Engineer: A phenylalanine on a helix sits amid the site where this nanobody meets its target, N-acetylmuramoyl-L-alanine amidase from Enterococcus thailandicus.

The target is: MVKIINNSVCRGVAGKRVGNVKGVVIHNTWTNTTAEQEMNRLACMSAKQLEAGFAHYYADENTIVRTEDTFNRAWHVANTDGNNSYIGYEVRGNRETPKAVFLQAEQNIFWQAAQDLRFYGLPVNR

The starting binder is: QVQLQESGGGLVQAGGSLRLSCAASGSISSIDAVGWYRQAPGKQREFVAISYDGRTNYAGSVKGRFTISRDNAKNTVYLQMNSLEPEDTAVYYCNVYRNDNDYWGQGTQVTVSA

Co-folded model of the target and the binder:
């Protein structure tokens, strides 16, 4: 059973969305850090440091962490529409990450994304 | 397995209000997604409202007029519908999403006359 942590450590620094959620964007962290390590890192960052980027969610094979309320923006992509209209997810994984660990983390994030799409009344792709 | 039964539908004049109820046969917990959907004749079923993890969301066409609530102790989901418009006419369905399964009620008819 995956562990779920909802902790808005990014503190709404990117502000409220303008308009509606249109979908989801899923990326790798390109790191071998756990979801809780990502949460702890973000919790220690100033508002200025957070401008370098953060997602709404981070996941590993055991844990899904929501680090920012999905009603707020995140700085998860390099364009205004993506940050304003999409929910951002980061999956644990780099070359050091065992394949089984990455695949489980990916499944956890797909499950979370499906829940969020349902919450926003959007079609859920499988 | 969850069985759902909607009630509270009926005929109402435009500008009126209705409160829909959805009784669940089993326990509803905070981690279950509960919601309301509607289907007008000749249209696809569309999202109306959802309650999940202490948060709520609404279709744009009903924001500010409809309110979803849930009473987990009574295993009941509600939809308060205010300022009803003829375009709100539809069969309204209660939904519970649990463990990757959707459970649906049979629906209750809401008809809004001009």
């Amino acid at each position: 059973m995956v562990k779920i942590i909802n902790n808005s450590v990014c503190r709404g620094v990117a502000g409220k969305r303008v308009g509606n959620v249109k979908g989801v964007v899923i990326h790798n962290t390109w790191t071998n850090t756990t979801a809780e390590q990502e949460m702890n890192r973000l919790a220690c960052m100033s508002a200025k440091q957070l401008e370098a980027g953060f997602a709404h969610y981070y996941a590993d094979e055991n844990t899904i962490v929501r680090t920012e309320d999905t009603f707020n923006r995140a700085w998860h992509v390099a364009n205004t529409d993506g940050n304003n209209s999409y929910i951002g997810y980061e999956v644990r994984g780099n070359r050091e990450t065992p394949k089984a660990v990455f695949l489980q983390a990916e499944q956890n994030i797909f499950w979370q994304a499906a829940q969020d799409l349902r919450f926003y009344g959007l079609p859920v792709n499988r | 397995q969850v069985q759902l039964q909607e009630s509270g539908g009926g005929l109402v004049q435009a500008g009126g209000s209705l409160r829909l109820s959805c009784a669940a046969s089993g326990s509803i917990s905070s981690i279950d997604a509960v919601g309301w959907y509607r289907q007008a004749p000749g249209k696809q079923r569309e999202f109306v409202a959802i309650s999940y993890d202490g948060r709520t969301n609404y279709a744009g066409s009903v924001k500010g007029r409809f309110t979803i609530s849930r009473d987990n102790a009574k295993n009941t989901v509600y939809l308060q519908m205010n300022s009803l418009e003829p375009e709100d006419t539809a069969v309204y369905y209660c939904n519970v999403y649990r463990n990757d399964n959707d459970y649906w009620g049979q629906g209750t008819q809401v008809t809004v006359s001009a």

Analyst: Every structure and binding effect here is a computational judgment from a predicted interface, not a measurement. Numbering runs sequentially along each chain, without an antibody scheme. Each candidate mutates the reference, the best binder so far, and only improvements carry forward.

Engineer: In the binder's CDR2, Arg55 salt-bridges target Asp69, while Tyr97 in CDR3 rests against target Gln115 and Arg118. Would glutamate in place of Arg55, with lysine in place of Tyr97, disrupt binding?

Analyst: Yes, predicted binding is disrupted, with no reliable pose. Both mutations may bring like charges together, but their effects can't be separated.

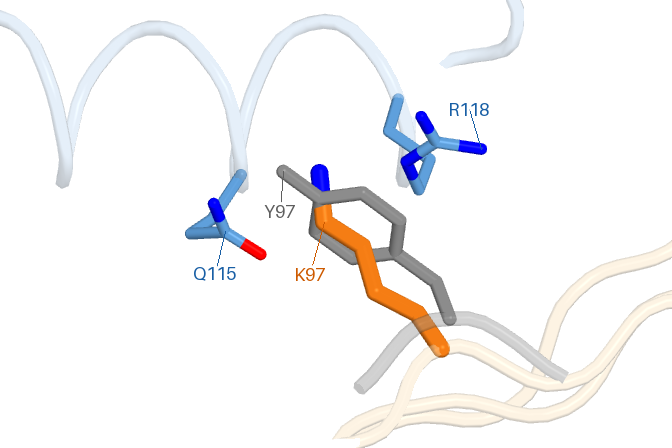
Lysine (orange) in place of Tyr97 (gray), overlaid on the reference pose beside target Gln115 and Arg118 (blue). Only one of the repeated predictions is pictured each time, with dashes for its possible hydrogen bonds; a bond that most other predictions lack is treated as absent in the text.

Engineer: Asn57 in CDR2 hydrogen-bonds to the backbone of target Phe119 and touches target Tyr120. Does serine in its place raise, lower or preserve binding?

Analyst: It preserves predicted binding, and the reference stays. Serine keeps the backbone bond and loses the Tyr120 contact, which therefore seems dispensable.

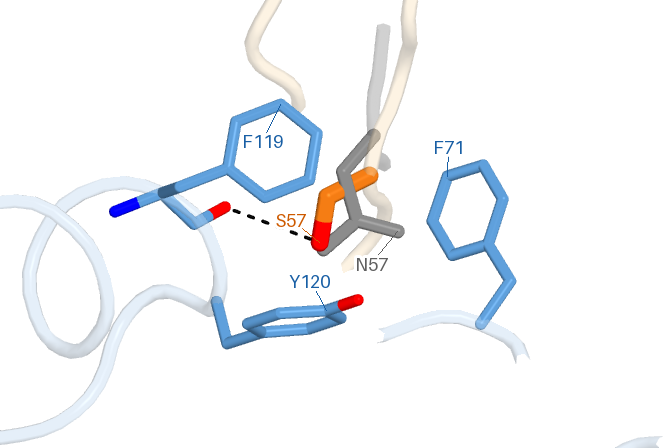
Serine in place of Asn57, with target Phe71, Phe119 and Tyr120.

Engineer: Also in CDR2, Ile50 lies against target Arg118 and Phe119, and Thr56 grazes target Phe71 and Phe119. Is lysine in place of Ile50, with proline in place of Thr56, an upgrade?

Analyst: No, a predicted downgrade, without a dependable pose. Lysine might repel Arg118, or proline might distort the loop.

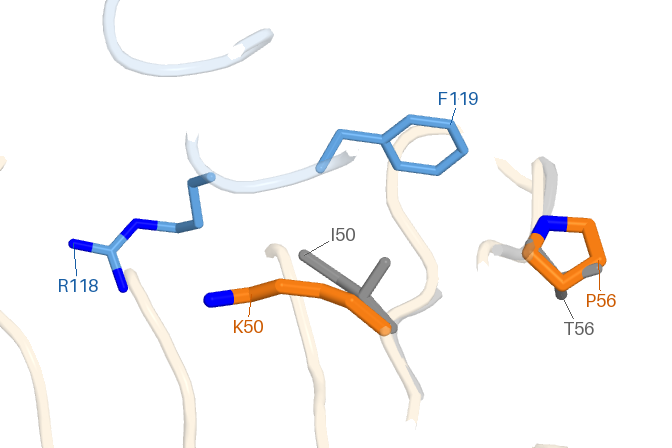
Lysine and proline in place of Ile50 and Thr56, overlaid on the reference pose near target Arg118 and Phe119.

Engineer: Asp53 in CDR2 hydrogen-bonds to target Asn6 and salt-bridges target Arg66. Is binding gained or reduced with threonine in its place?

Analyst: Reduced, the prediction says, and the placement is uncertain. Neutral threonine can't form that salt bridge, which is the likely cost.

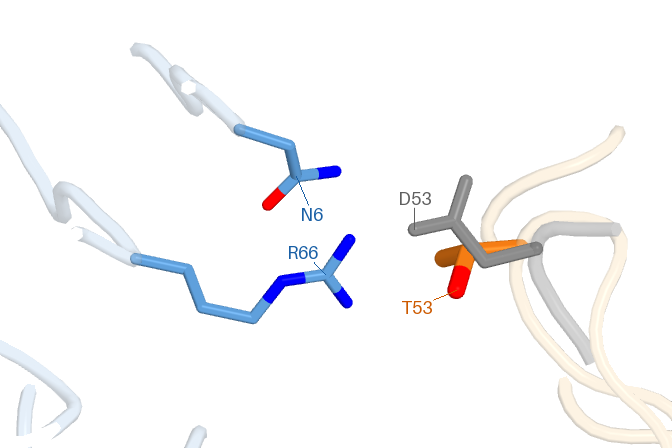
Threonine in place of Asp53, with target Asn6 and Arg66.

Engineer: Asp100 in CDR3 hydrogen-bonds to target Trp111. Would tryptophan in its place disrupt binding?

Analyst: Yes, modelled binding suffers, and no clear pose emerges. Tryptophan probably forfeits the bond while adding awkward bulk.

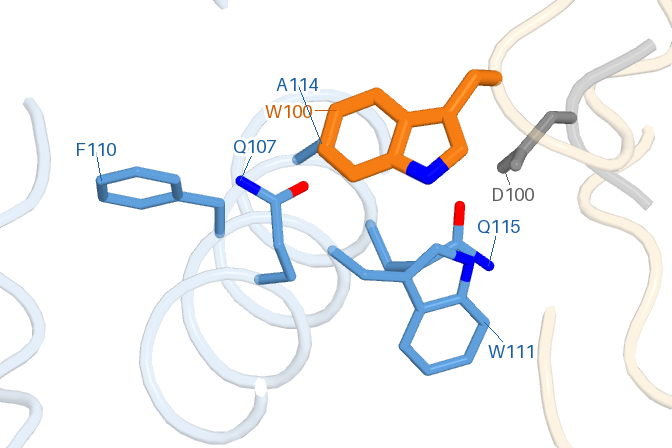
Tryptophan in place of Asp100, with target Phe110, Trp111 and Gln115.

Engineer: Besides its salt bridge, binder Arg55 bonds to target Thr70 and touches target Phe119, but sits near the target's positive Arg66. Does tryptophan in its place raise, lower or preserve binding?

Analyst: It lowers predicted binding, leaving the pose unresolved. Arginine's polar contacts apparently outweigh the nearby like charge.

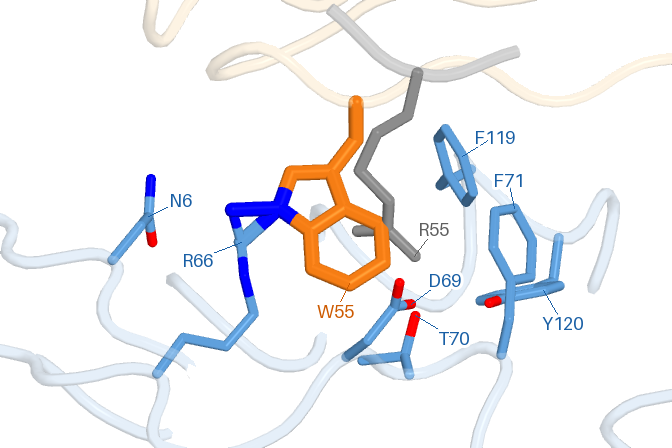
Tryptophan in place of Arg55, with target Arg66, Asp69, Thr70 and Phe119.

Engineer: Is glycine in place of Tyr97, whose ring meets target Gln115 and Arg118, an upgrade?

Analyst: No, a computed downgrade, with no trustworthy pose. Glycine removes the packing surface and may loosen CDR3.

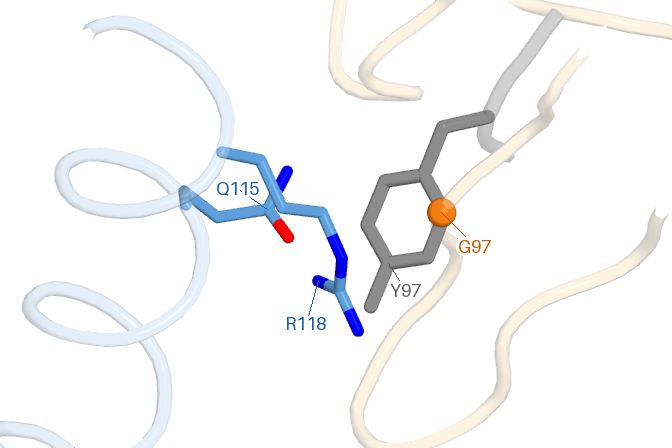
Glycine in place of Tyr97, with target Gln115 and Arg118.

Engineer: Ile31 in CDR1 makes no consistent contact, while binder Ile50 touches target Arg118 and Phe119. Is binding gained or reduced with leucine in place of Ile31 and threonine in place of Ile50?

Analyst: Gained, in the prediction, so this becomes the reference. Leu31's backbone bonds to target Gln115, and Thr50 bonds to the backbone of Phe119 while still packing against that residue. Elsewhere, binder Ala33 meets target Arg118, binder Tyr52 bonds to target Gln112, and binder Tyr97 reaches target Ala114. The new hydrogen bonds plausibly help, though neither mutation can take sole credit.

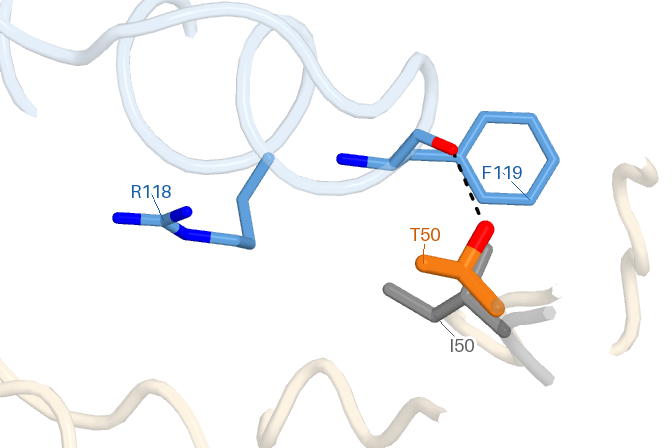
Threonine in place of Ile50, with target Arg118 and Phe119.

Engineer: Binder Tyr97 now contacts target Ala114, Gln115, Arg118 and Val124. Would phenylalanine in its place disrupt binding?

Analyst: No, it enhances predicted binding and joins the reference. The contacts are the same, so they don't explain the gain. Perhaps this partly nonpolar patch prefers a ring without a hydroxyl.

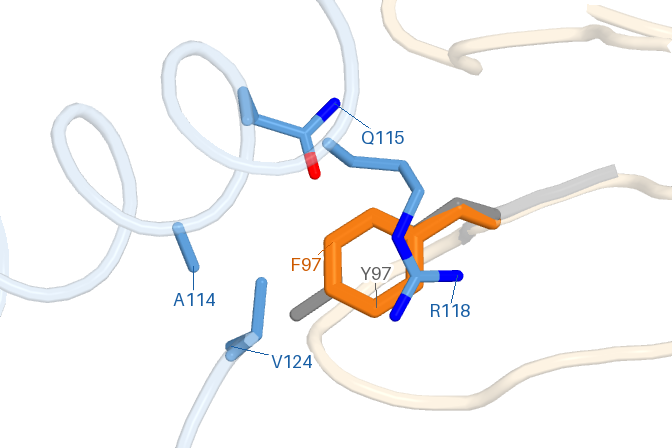
Phenylalanine in place of Tyr97, with target Ala114, Gln115, Arg118 and Val124.

Engineer: Binder Phe97 covers that patch, and Tyr52 in CDR2 bonds to target Gln112 and touches target Gln115 and Phe119. Does asparagine in place of Tyr52, with glutamate in place of Phe97, raise, lower or preserve binding?

Analyst: It lowers predicted binding sharply, with no credible pose. Losing two rings probably strips away much of the packing.

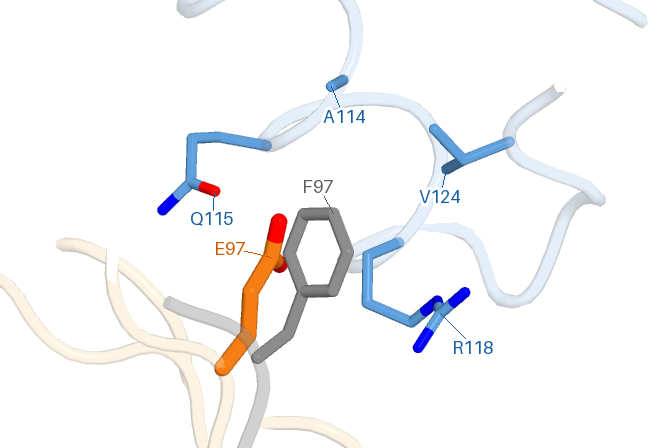
Glutamate in place of Phe97, overlaid on the reference pose beside target Ala114, Gln115, Arg118 and Val124.

Engineer: Is isoleucine in place of Phe97, on that same patch, an upgrade?

Analyst: No, a large predicted downgrade, and the pose is uncertain. Hydrophobicity alone seems insufficient, as a branched chain can't mimic a flat ring.

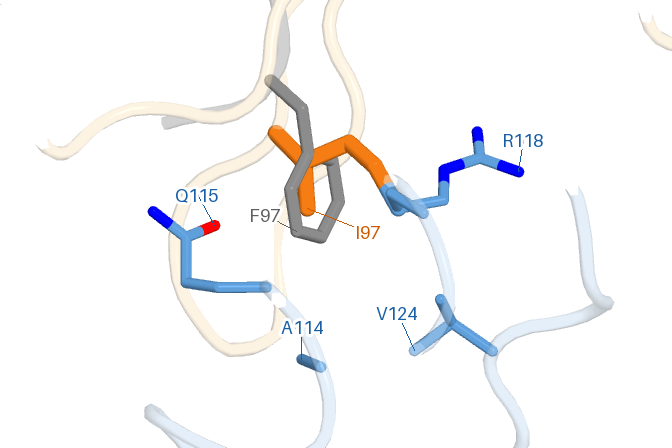
Isoleucine in place of Phe97, with target Ala114, Gln115, Arg118 and Val124.

Engineer: Binder Arg55 still contacts target Thr70 and Phe119, and Asn99 in CDR3 now hydrogen-bonds to target Trp111. Is binding gained or reduced with histidine in place of Arg55 and serine in place of Asn99?

Analyst: Greatly reduced in the model, without a settled pose. Either shorter side chain may fail to reach its partner.

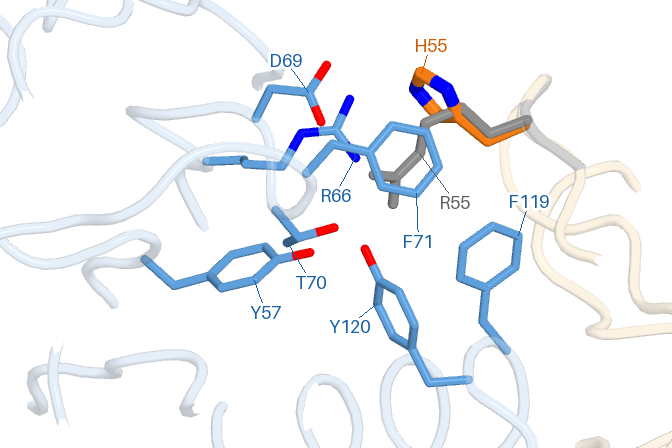
Histidine in place of Arg55, with target Arg66, Thr70 and Phe119.

Engineer: Binder Arg55 and Asn57 bond to target Thr70 and the target's Phe119 backbone, respectively. Would leucine in place of Arg55 and valine in place of Asn57 disrupt binding?

Analyst: Yes, predicted binding is severely disrupted, and no firm pose appears. Neither new side chain can hydrogen-bond, which may be why.

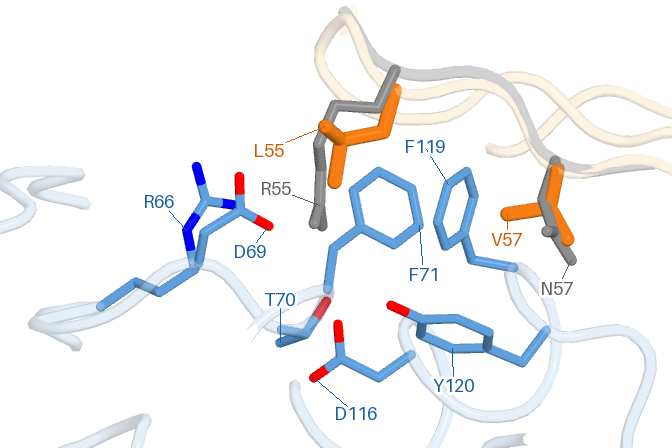
Leucine and valine in place of Arg55 and Asn57, overlaid on the reference pose near target Thr70, Phe119 and Tyr120.

Engineer: Binder Phe97 spans target Ala114, Gln115, Arg118 and Val124. Does leucine in its place raise, lower or preserve binding?

Analyst: It lowers computed binding substantially. Leucine keeps those contacts except Val124. Binder Tyr37 and Asn95 pick up target Arg118, but binder Leu31 and Asn99 lose their bonds to target Gln115 and Trp111. The ring may help seat the neighboring loops.

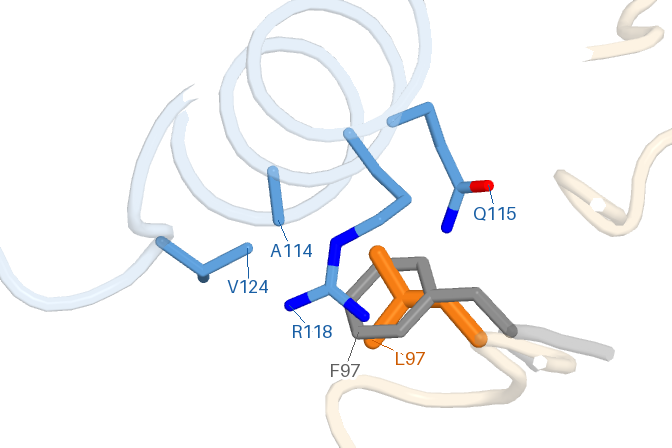
Leucine in place of Phe97, with target Ala114, Gln115, Arg118 and Val124.

Engineer: In CDR3, Asn99 bonds to target Trp111 and Asp102 salt-bridges target Arg118. Is methionine in place of Asn99, with tyrosine in place of Asp102, an upgrade?

Analyst: No, a steep predicted downgrade, with no reliable placement. Lost polar contacts or added bulk at either position could be responsible.

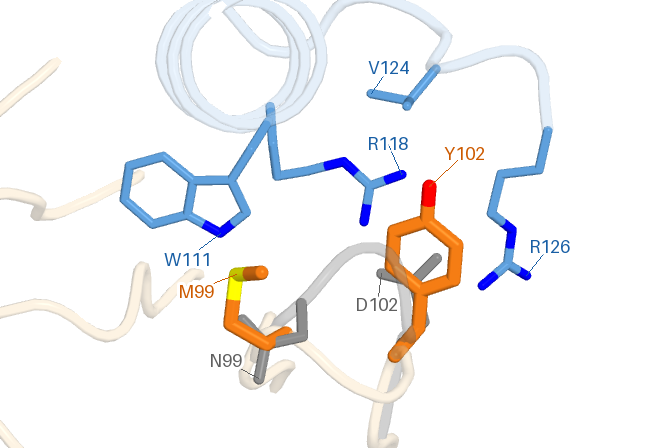
Methionine and tyrosine in place of Asn99 and Asp102, overlaid on the reference pose near target Trp111 and Arg118.

Engineer: Ala33 in CDR1 only brushes target Gln115 and Arg118. Is binding gained or reduced with valine in its place?

Analyst: Gained, by prediction, and valine enters the reference. It packs against both residues and target Phe119, probably filling space that alanine leaves empty.

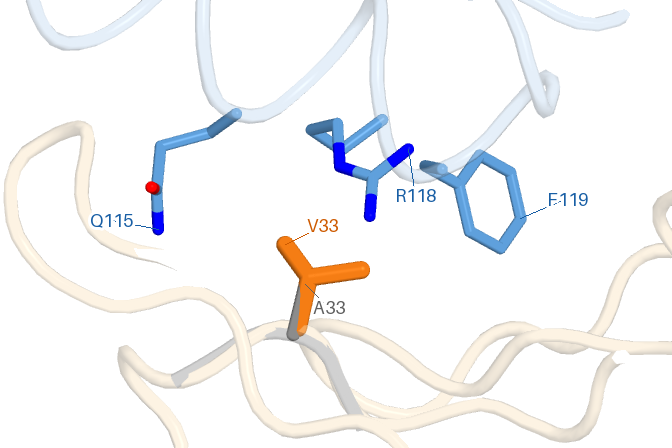
Valine in place of Ala33, with target Gln115, Arg118 and Phe119.

Engineer: Would serine in place of Asp102, the salt-bridge partner of target Arg118, disrupt binding?

Analyst: No, modelled binding looks undisturbed, though the reference keeps aspartate. Serine hydrogen-bonds to Arg118, suggesting that a neutral polar partner suffices.

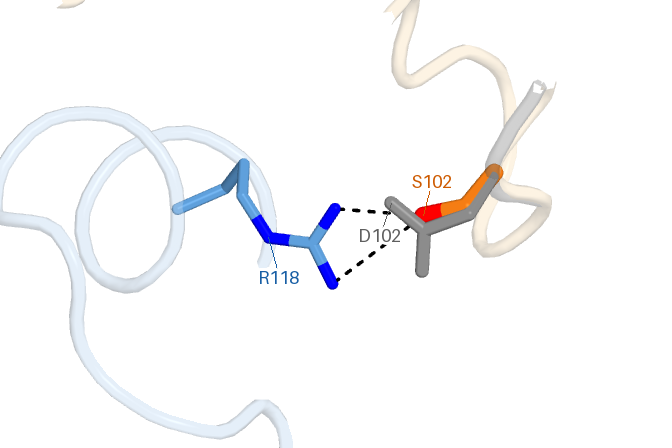
Serine in place of Asp102, with target Arg118.

Engineer: Binder Phe97 now rests on target Ala114, Arg118 and Val124. Does asparagine in its place raise, lower or preserve binding?

Analyst: It lowers predicted binding. Asparagine touches and bonds to Arg118, and binder Asp100 gains a salt bridge there. But the Ala114 and Val124 contacts vanish, and binder Val33 loses target Phe119. Added polar bonds apparently don't repay the lost packing.

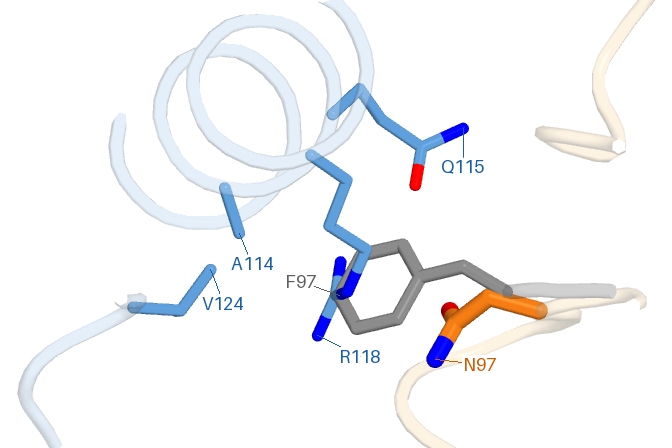
Asparagine in place of Phe97, with target Ala114, Gln115, Arg118 and Val124.

Engineer: Which design is best overall?

Analyst: The one carrying Leu31, Val33, Thr50 and Phe97, predicted to bind far better than the start, with a confidently modelled interface.

Its sequence is: QVQLQESGGGLVQAGGSLRLSCAASGSISSLDVVGWYRQAPGKQREFVATSYDGRTNYAGSVKGRFTISRDNAKNTVYLQMNSLEPEDTAVYYCNVFRNDNDYWGQGTQVTVSA

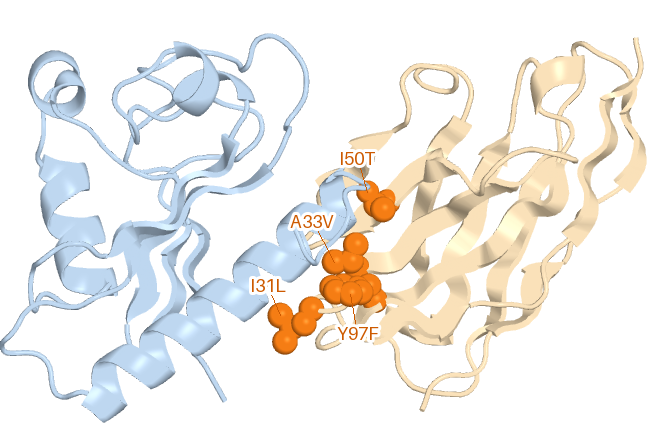
The final complex, with the target pale blue, the binder pale orange and the mutated side chains as orange spheres.

Engineer: What does this target want from a binder?

Analyst: The predictions favor close packing around the target helix bearing Gln115, Arg118 and Phe119. On the binder, that means phenylalanine at 97, valine at 33, and Leu31 with Thr50, which are supported only as a pair.

Around that core they favor polar partners: binder Asp53 for target Arg66, and binder Arg55 for target Thr70 and, in the final model, target Asp116. Binder Tyr52 and Asn99 look worth keeping, although each changes only alongside another mutation. Binder positions 57 and 102 tolerate serine, which keeps a hydrogen bond at each.

The predictions argue against giving up the binder's ring at 97, even for another hydrophobic side chain, against trading away its charged residues at 53 and 55, and against tryptophan at 100.